Side-chain swaps in a minibinder against uroporphyrinogen-III synthase

The target was uroporphyrinogen-III synthase from Hyphomicrobiales, an enzyme of tetrapyrrole biosynthesis. The site consisted largely of loops and adjoining helices, where charged and hydroxyl-bearing side chains lay among nonpolar patches.

Target sequence: MRLLVTRPEPEATRTAERLRALGHEPVLAPLLEARFLDPAPPGFRPAAILLTSGNGLRGLLRWPDFRAWLDIPVLAVGDRTATAAREAGFRDVRSADGDGEALASLAIATLDPAAGTLLYPAAVDRAGLWPDKLTATGFTISLVETYRMDPVAALPDPVADDLHQGRLDGVLLYSPRTAKTFVGLVARLDPQPPLDHLSIYALSANVASVLTFGSVLIADEPTDDALLARIPPGMGTSPSGVR

Starting binder, 73 residues: GYTKEELVNMVDRELFERVASAMTDEELEELMEAIQESQFDNPDFDPDMYEVSYFQLRFIWRELQERERRRRQ

A model of the two together, with the target as the first chain:
Amino acid sequence: MRLLVTRPEPEATRTAERLRALGHEPVLAPLLEARFLDPAPPGFRPAAILLTSGNGLRGLLRWPDFRAWLDIPVLAVGDRTATAAREAGFRDVRSADGDGEALASLAIATLDPAAGTLLYPAAVDRAGLWPDKLTATGFTISLVETYRMDPVAALPDPVADDLHQGRLDGVLLYSPRTAKTFVGLVARLDPQPPLDHLSIYALSANVASVLTFGSVLIADEPTDDALLARIPPGMGTSPSGVR
Amino acid sequence: GYTKEELVNMVDRELFERVASAMTDEELEELMEAIQESQFDNPDFDPDMYEVSYFQLRFIWRELQERERRRRQ
């Protein structure tokens, strides 16, 4: 089946790989993207910079004077973000190679709370209680909201064409917000595509409740395995294709 | 008690289960949406929380199913 994958990266690629292994043809169209807010830069030189994502780094790099900070220690949650920081020219980059708790532990182990304020360029929508651990230890953190994940403005033209031509067999949806975005983007298509034959694979009932069209199928429980199990086996995926 | 944001970020599974078991159906449904929006709509933020979030969603889902089963008896 030709199946639209709408979740953000890196999970979109992982879902696509699983769908291909099951004999399907995934189409990647993440419906949320980073919107950079361009806040005023801090009026101080940070003692260290804390990064939990590549988008946090990209937000930092948008400040015109960030190059004055290339000698400031950067503590990154993982190796991907650490590599990106080194490529941007930061000279002292440390990877926690873990999660927010690992990042907090690295900071406590290697930084002096009295040496100055830690800068945390972050998403508006963020998870984790790890910053509270640092402030409880005596660190001062300046959190600056540099980006948020916003709905995309339009479906990619190839995806809109697939909908109009009836080439898209189904859509996978993992959250109510992504589902609302999909419904809103489809509603803006002119003319409206034929939607009667579109299967909607929803992670849970609260996702399914957003849909106003298509044949909605709900995972038996809210897991990746149960969602993919709702999709019929790849029915046109013989080893030789069409004979 | 605990706020929605504290619950979404709660890595202690046993504590999460105790707190969530005391919530109403409406509160559990709101928490499920909060988990999906916090973790699935920005999965690059804290990758280890992704597995915790799936545990939380399954627990809420089982709890709501069990409550519905009891009401039908």

Every structure and outcome described here was computed, and no binding was measured.

In the starting model, binder helix 3 placed Q36, F40 and D41 against target residues 174–178 and 203–206. A loop led into binder helix 4, whose Y54, L57, R58 and W61 lay along target residues 220–224. Each design was made from the running best, initially the starting binder, and compared with it. Residues belong to the binder unless marked as the target's.

1. With E33->R/F40->L/R58->D, predicted binding was weaker. R33 still touched target P176 but lacked the salt bridge from E33 to target K180, and L40 only grazed target L203, where F40 had rested. R58 had lain against target T223, whereas D58 put a negative charge near target E221. Any of these changes could have outweighed the new bonds from E37 and D41 to target R177.

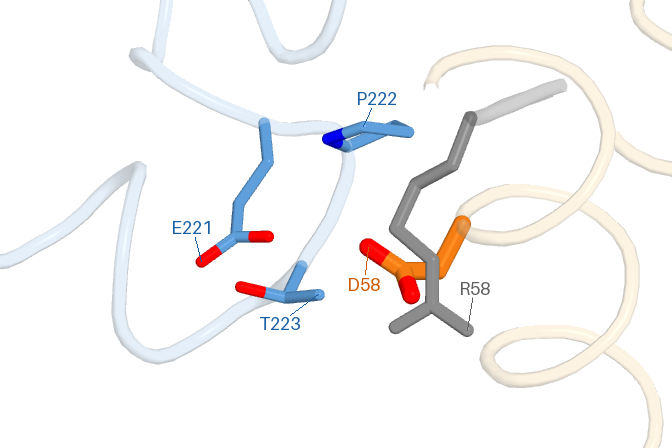
R58->D near target E221, P222 and T223, with the old side chain in gray, the new one in orange and target residues in blue. Here and below, any dashes link polar atoms that lie close in one sampled model; the text follows the consensus of the predictions, so the two can differ.

2. The single swap D41->F was strongly disfavored by the calculation. D41, in helix 3, had touched target L32 and hydrogen-bonded to target S175 and T178, but the variant could not be placed reliably. A bulky ring unable to make those bonds probably suited this polar spot poorly.

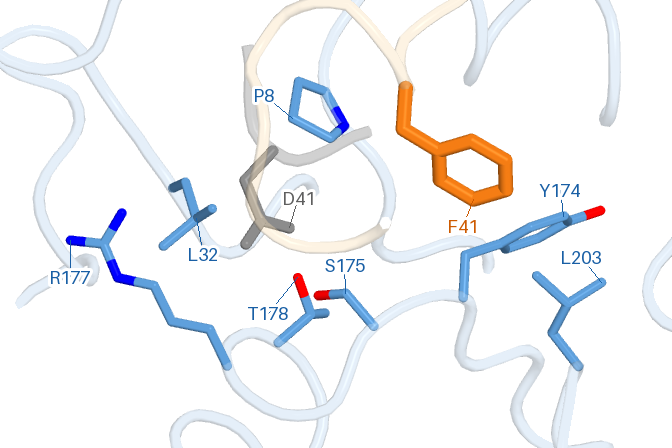
D41->F, overlaid on the earlier pose, with target L32, S175, R177 and T178.

3. Predicted binding was much weaker for N9->Y/D41->V/R58->I. V41 found no lasting partner, and Q36 lost its hydrogen bond to the backbone of target Y174. Position 9 in helix 1 remained marginal, while I58 kept the contact with target T223. Given design 2, losing the aspartate was the likeliest cause, although the swaps were not separated.

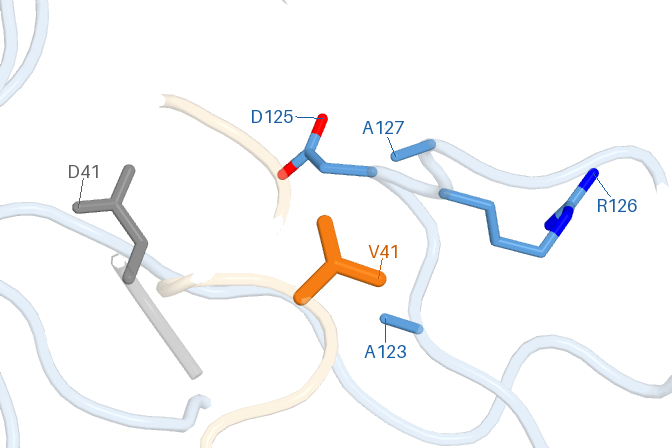
D41->V, with the old binder overlaid on the new pose, near target A123, D125, R126 and A127.

4. Q36->L/F45->S/L57->M was predicted to be very harmful. L36 touched target P176 but could not replace the glutamine's hydrogen bonds to target S204, N206 and the Y174 backbone. In the loop, S45 lost the contact F45 had made with target T52. M57 kept target P222 and reached target L203, while F40 left that leucine and Y54 lost its bond to target R7. No single swap could be blamed.

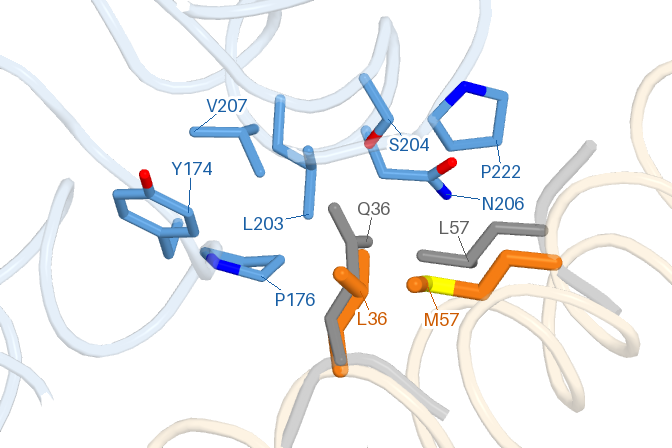
Q36->L/L57->M among target Y174, P176, L203, S204, N206 and P222.

5. On its own, R58->D made predicted binding much weaker. The arginine had rested on target T223, and no dependable arrangement emerged with aspartate. Repulsion from this acidic target loop was a plausible reason, consistent with design 1. The contacts did not settle why that design, which carried the same swap, suffered less.

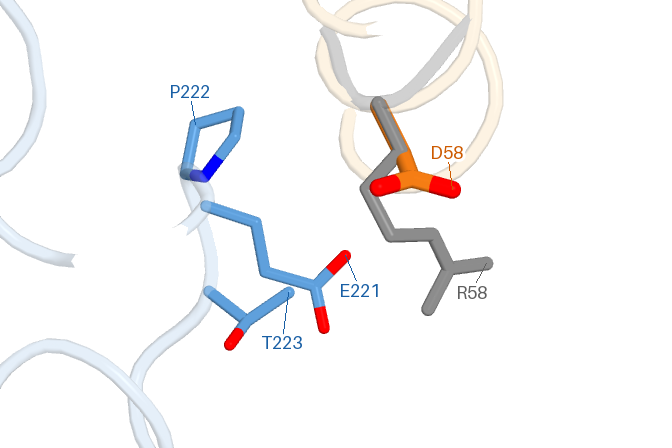
R58->D, overlaid on the earlier pose, beside target E221, P222 and T223.

6. D48->R was predicted to be harmless but no help. D48, in helix 4, had lacked a consistent partner, whereas R48 formed a salt bridge with target D99, and F40 gained contact with target Y174. Surface salt bridges often barely repay the cost of shedding water, which may have applied here. The starting binder remained the running best.

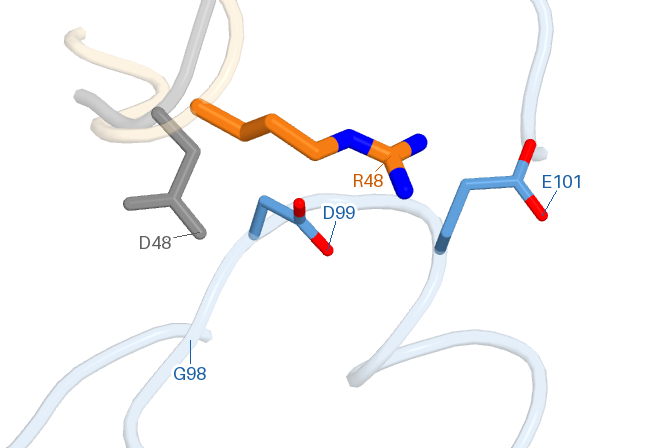
D48->R near target G98, D99 and E101.

7. Q39->Y/Y50->R/W61->H was favored by the calculation and became the running best. Y39 brushed target R7 and D224, where Q39 had made no lasting contact. R50 gave up the tyrosine's contact with target E11 and sat near the like charge of target R14. H61 kept target P222 and traded the rest of the tryptophan's packing for a hydrogen bond to the target D220 backbone. Elsewhere, M32, Q36 and F40 gained contacts with target P222, L203 and R7, respectively, while Q36 and Y54 each lost a hydrogen bond. Helix 3 may have settled more closely, but the responsible swap was unclear.

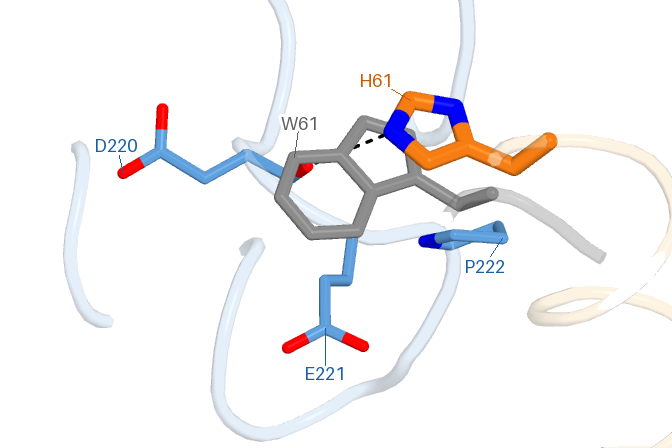
W61->H beside target D220, E221 and P222.

8. The calculation strongly disfavored E33->F/F40->N/D48->R. E33 had paired with target K180, F40 had lain against target R7, Y174 and L203, and D48 had sat near the acidic target D99 and E101. The variant's placement was too uncertain to assign contacts. Since D48->R had been tolerated earlier, suspicion fell on the other two swaps.

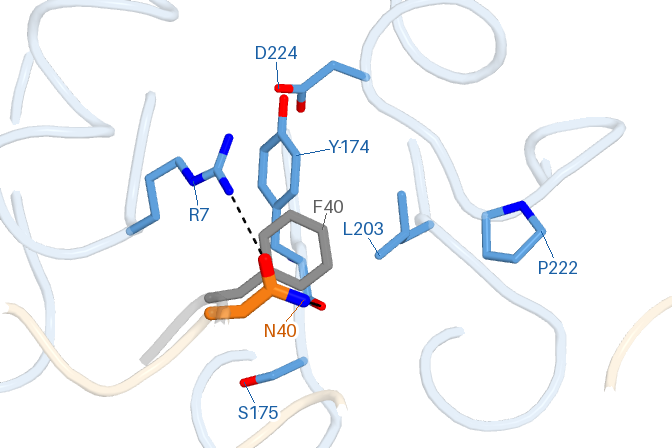
F40->N among target R7, Y174, L203 and D224.

9. E33->Q/E37->D/L57->F gave far weaker predicted binding. The original residues had contacted target P176 and K180, target R177, and target P222, respectively, and the variant yielded no trustworthy complex. Removing a charge, shortening an acid or enlarging a nonpolar side chain could each have contributed, however conservative the swaps looked.

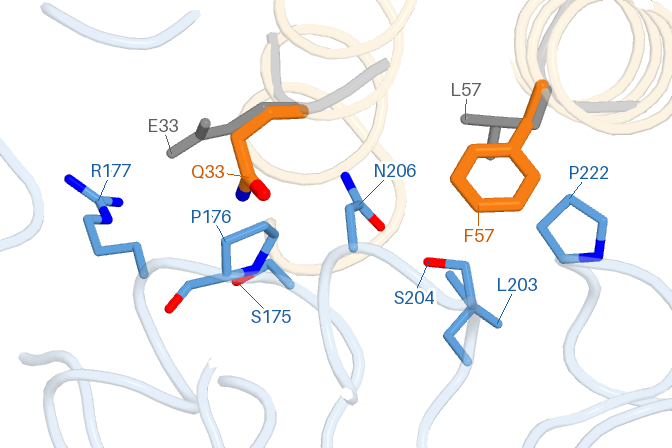
E33->Q/L57->F, overlaid on the earlier pose, with target P176, R177, L203 and P222.

10. With Y54->D, predicted binding was stronger, and this design became the running best. Y54 had leaned on target T223 and hydrogen-bonded to target D224. D54 only skimmed target T223, and D44 lost its packing against target S53. The contacts did not explain the gain.

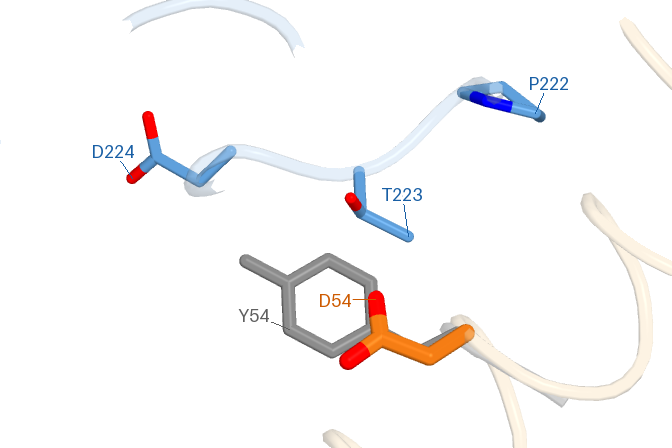
Y54->D near target P222, T223 and D224.

11. H61->W left predicted binding about the same and was not kept. Tryptophan again spread across target D220, E221 and P222, replacing the histidine's hydrogen bond to the target backbone, and R62 lost a salt bridge to target E221. Broader packing seemed to balance the lost polar contacts.

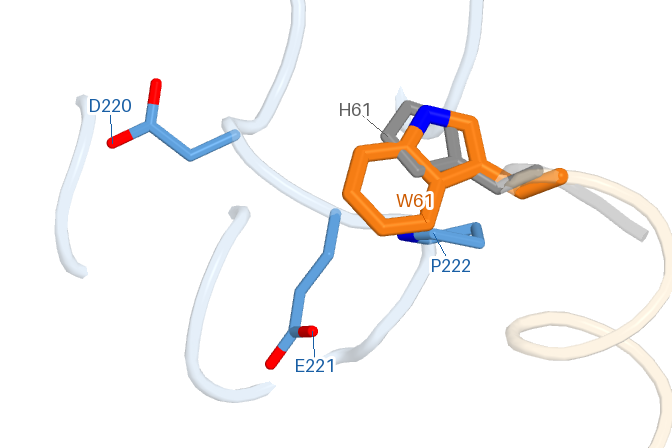
H61->W beside target D220, E221 and P222.

12. The calculation was indifferent to R50->K, so the running best kept its arginine. R50 had been near target R14, whereas K50 had no regular partner, and D44 regained packing against target S53. Apparently either basic side chain could serve here.

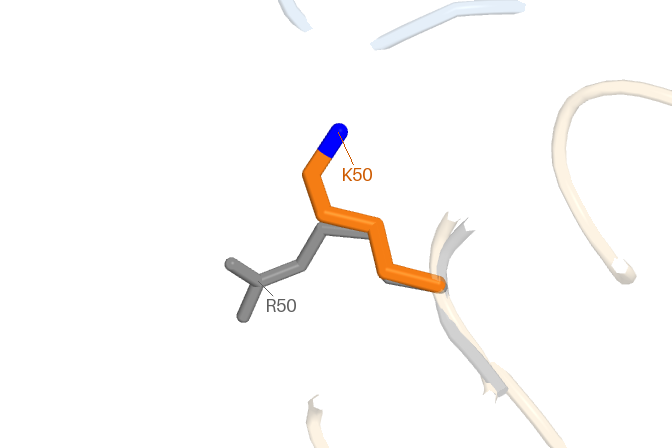
R50->K, with the old binder overlaid on the new pose and no target residue near enough to be drawn.

13. Y39->Q/D48->S/H61->W was predicted to be helpful and became the running best. Position 39 stayed peripheral, and W61 again covered target residues 220–222. S48 removed a negative charge near target D99 and E101. D44 gained hydrogen bonds to target T52 and the target A123 backbone, and F40 reached target D224, while P47, R58 and R62 each lost a contact. Because H61->W alone had been neutral, the gain probably involved the other swaps. Relief of repulsion at position 48 was plausible but unproven, since arginine had also removed that acid in design 6 without benefit.

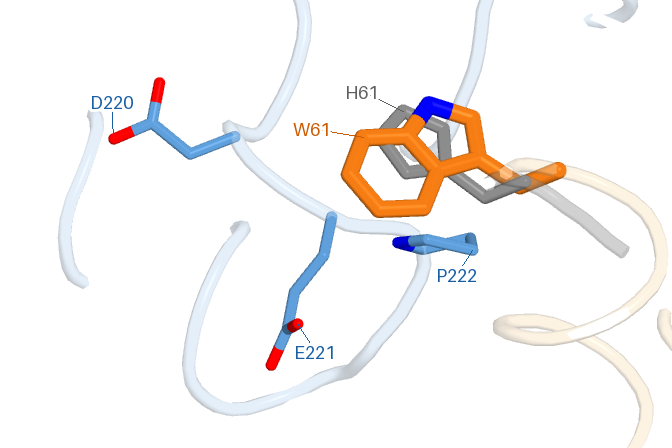
H61->W alongside target D220, E221 and P222.

14. E37->S made no appreciable difference to predicted binding and was not carried forward. E37 had rested against target R177, whereas S37 scarcely reached target S175, and P47 regained contact with target D99. The glutamate's contact appeared dispensable.

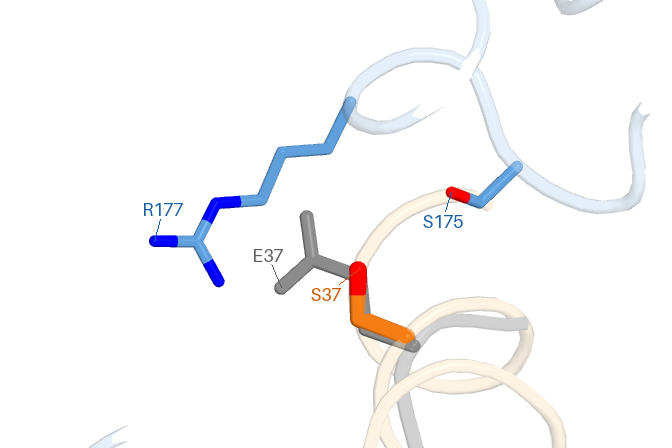
E37->S near target S175 and R177.

15. D44->Y/S48->E/W61->L was predicted to be very harmful. It removed the loop aspartate that had hydrogen-bonded to target T52, S53, Y147 and the A123 backbone. It also restored an acid at the position near target D99 and E101, and took away the ring over target P222. The variant could not be positioned with confidence, and any of these changes might have been responsible.

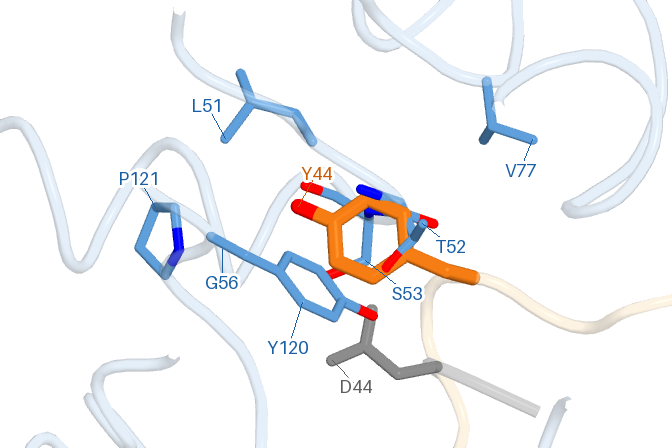
D44->Y, overlaid on the earlier pose, with target L51, T52, S53 and Y120.

Design 13 was the best overall, with a confidently modelled interface and much stronger predicted binding than the starting binder. Positions 39 and 61 had returned to their original residues, leaving a net change of D48->S/Y50->R/Y54->D. In its model, R50 formed a salt bridge with target E11, D54 touched target T223, and R58 paired with target E221.

Final sequence: GYTKEELVNMVDRELFERVASAMTDEELEELMEAIQESQFDNPDFDPSMREVSDFQLRFIWRELQERERRRRQ

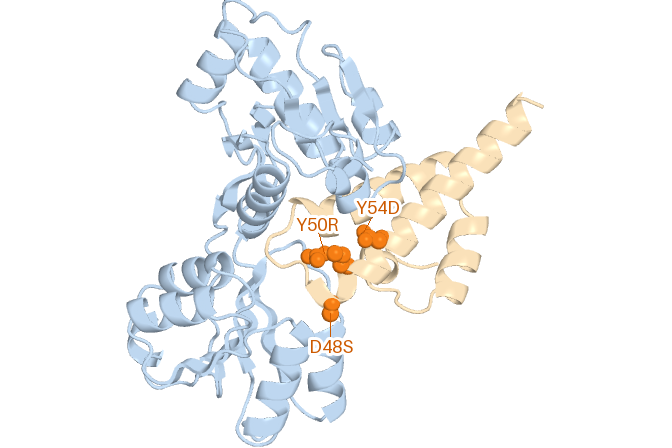
The whole final complex, with the target in pale blue, the binder in pale orange and the side chains of D48->S/Y50->R/Y54->D as orange spheres.

For this target, the predictions favored a binder with aspartate at position 41, facing target S175 and R177, and arginine at 58, beside the acidic target loop. Single swaps supported both choices. On the less direct evidence of combined swaps and contacts, they also favored hydrogen-bonding side chains at Q36 and D44, an acid at E33, an aromatic ring at F40, and leucine at 57 against target P222. Position 61 accepted tryptophan or histidine, 50 arginine or lysine, and 37 glutamate or serine. Aspartate was preferred to tyrosine at 54, and the best design had a small, neutral residue at 48. The predictions argued most clearly against a nonpolar residue at 41 or an acid at 58, and more tentatively against replacing the polar groups at 36 and 44 or shrinking the ring at 40.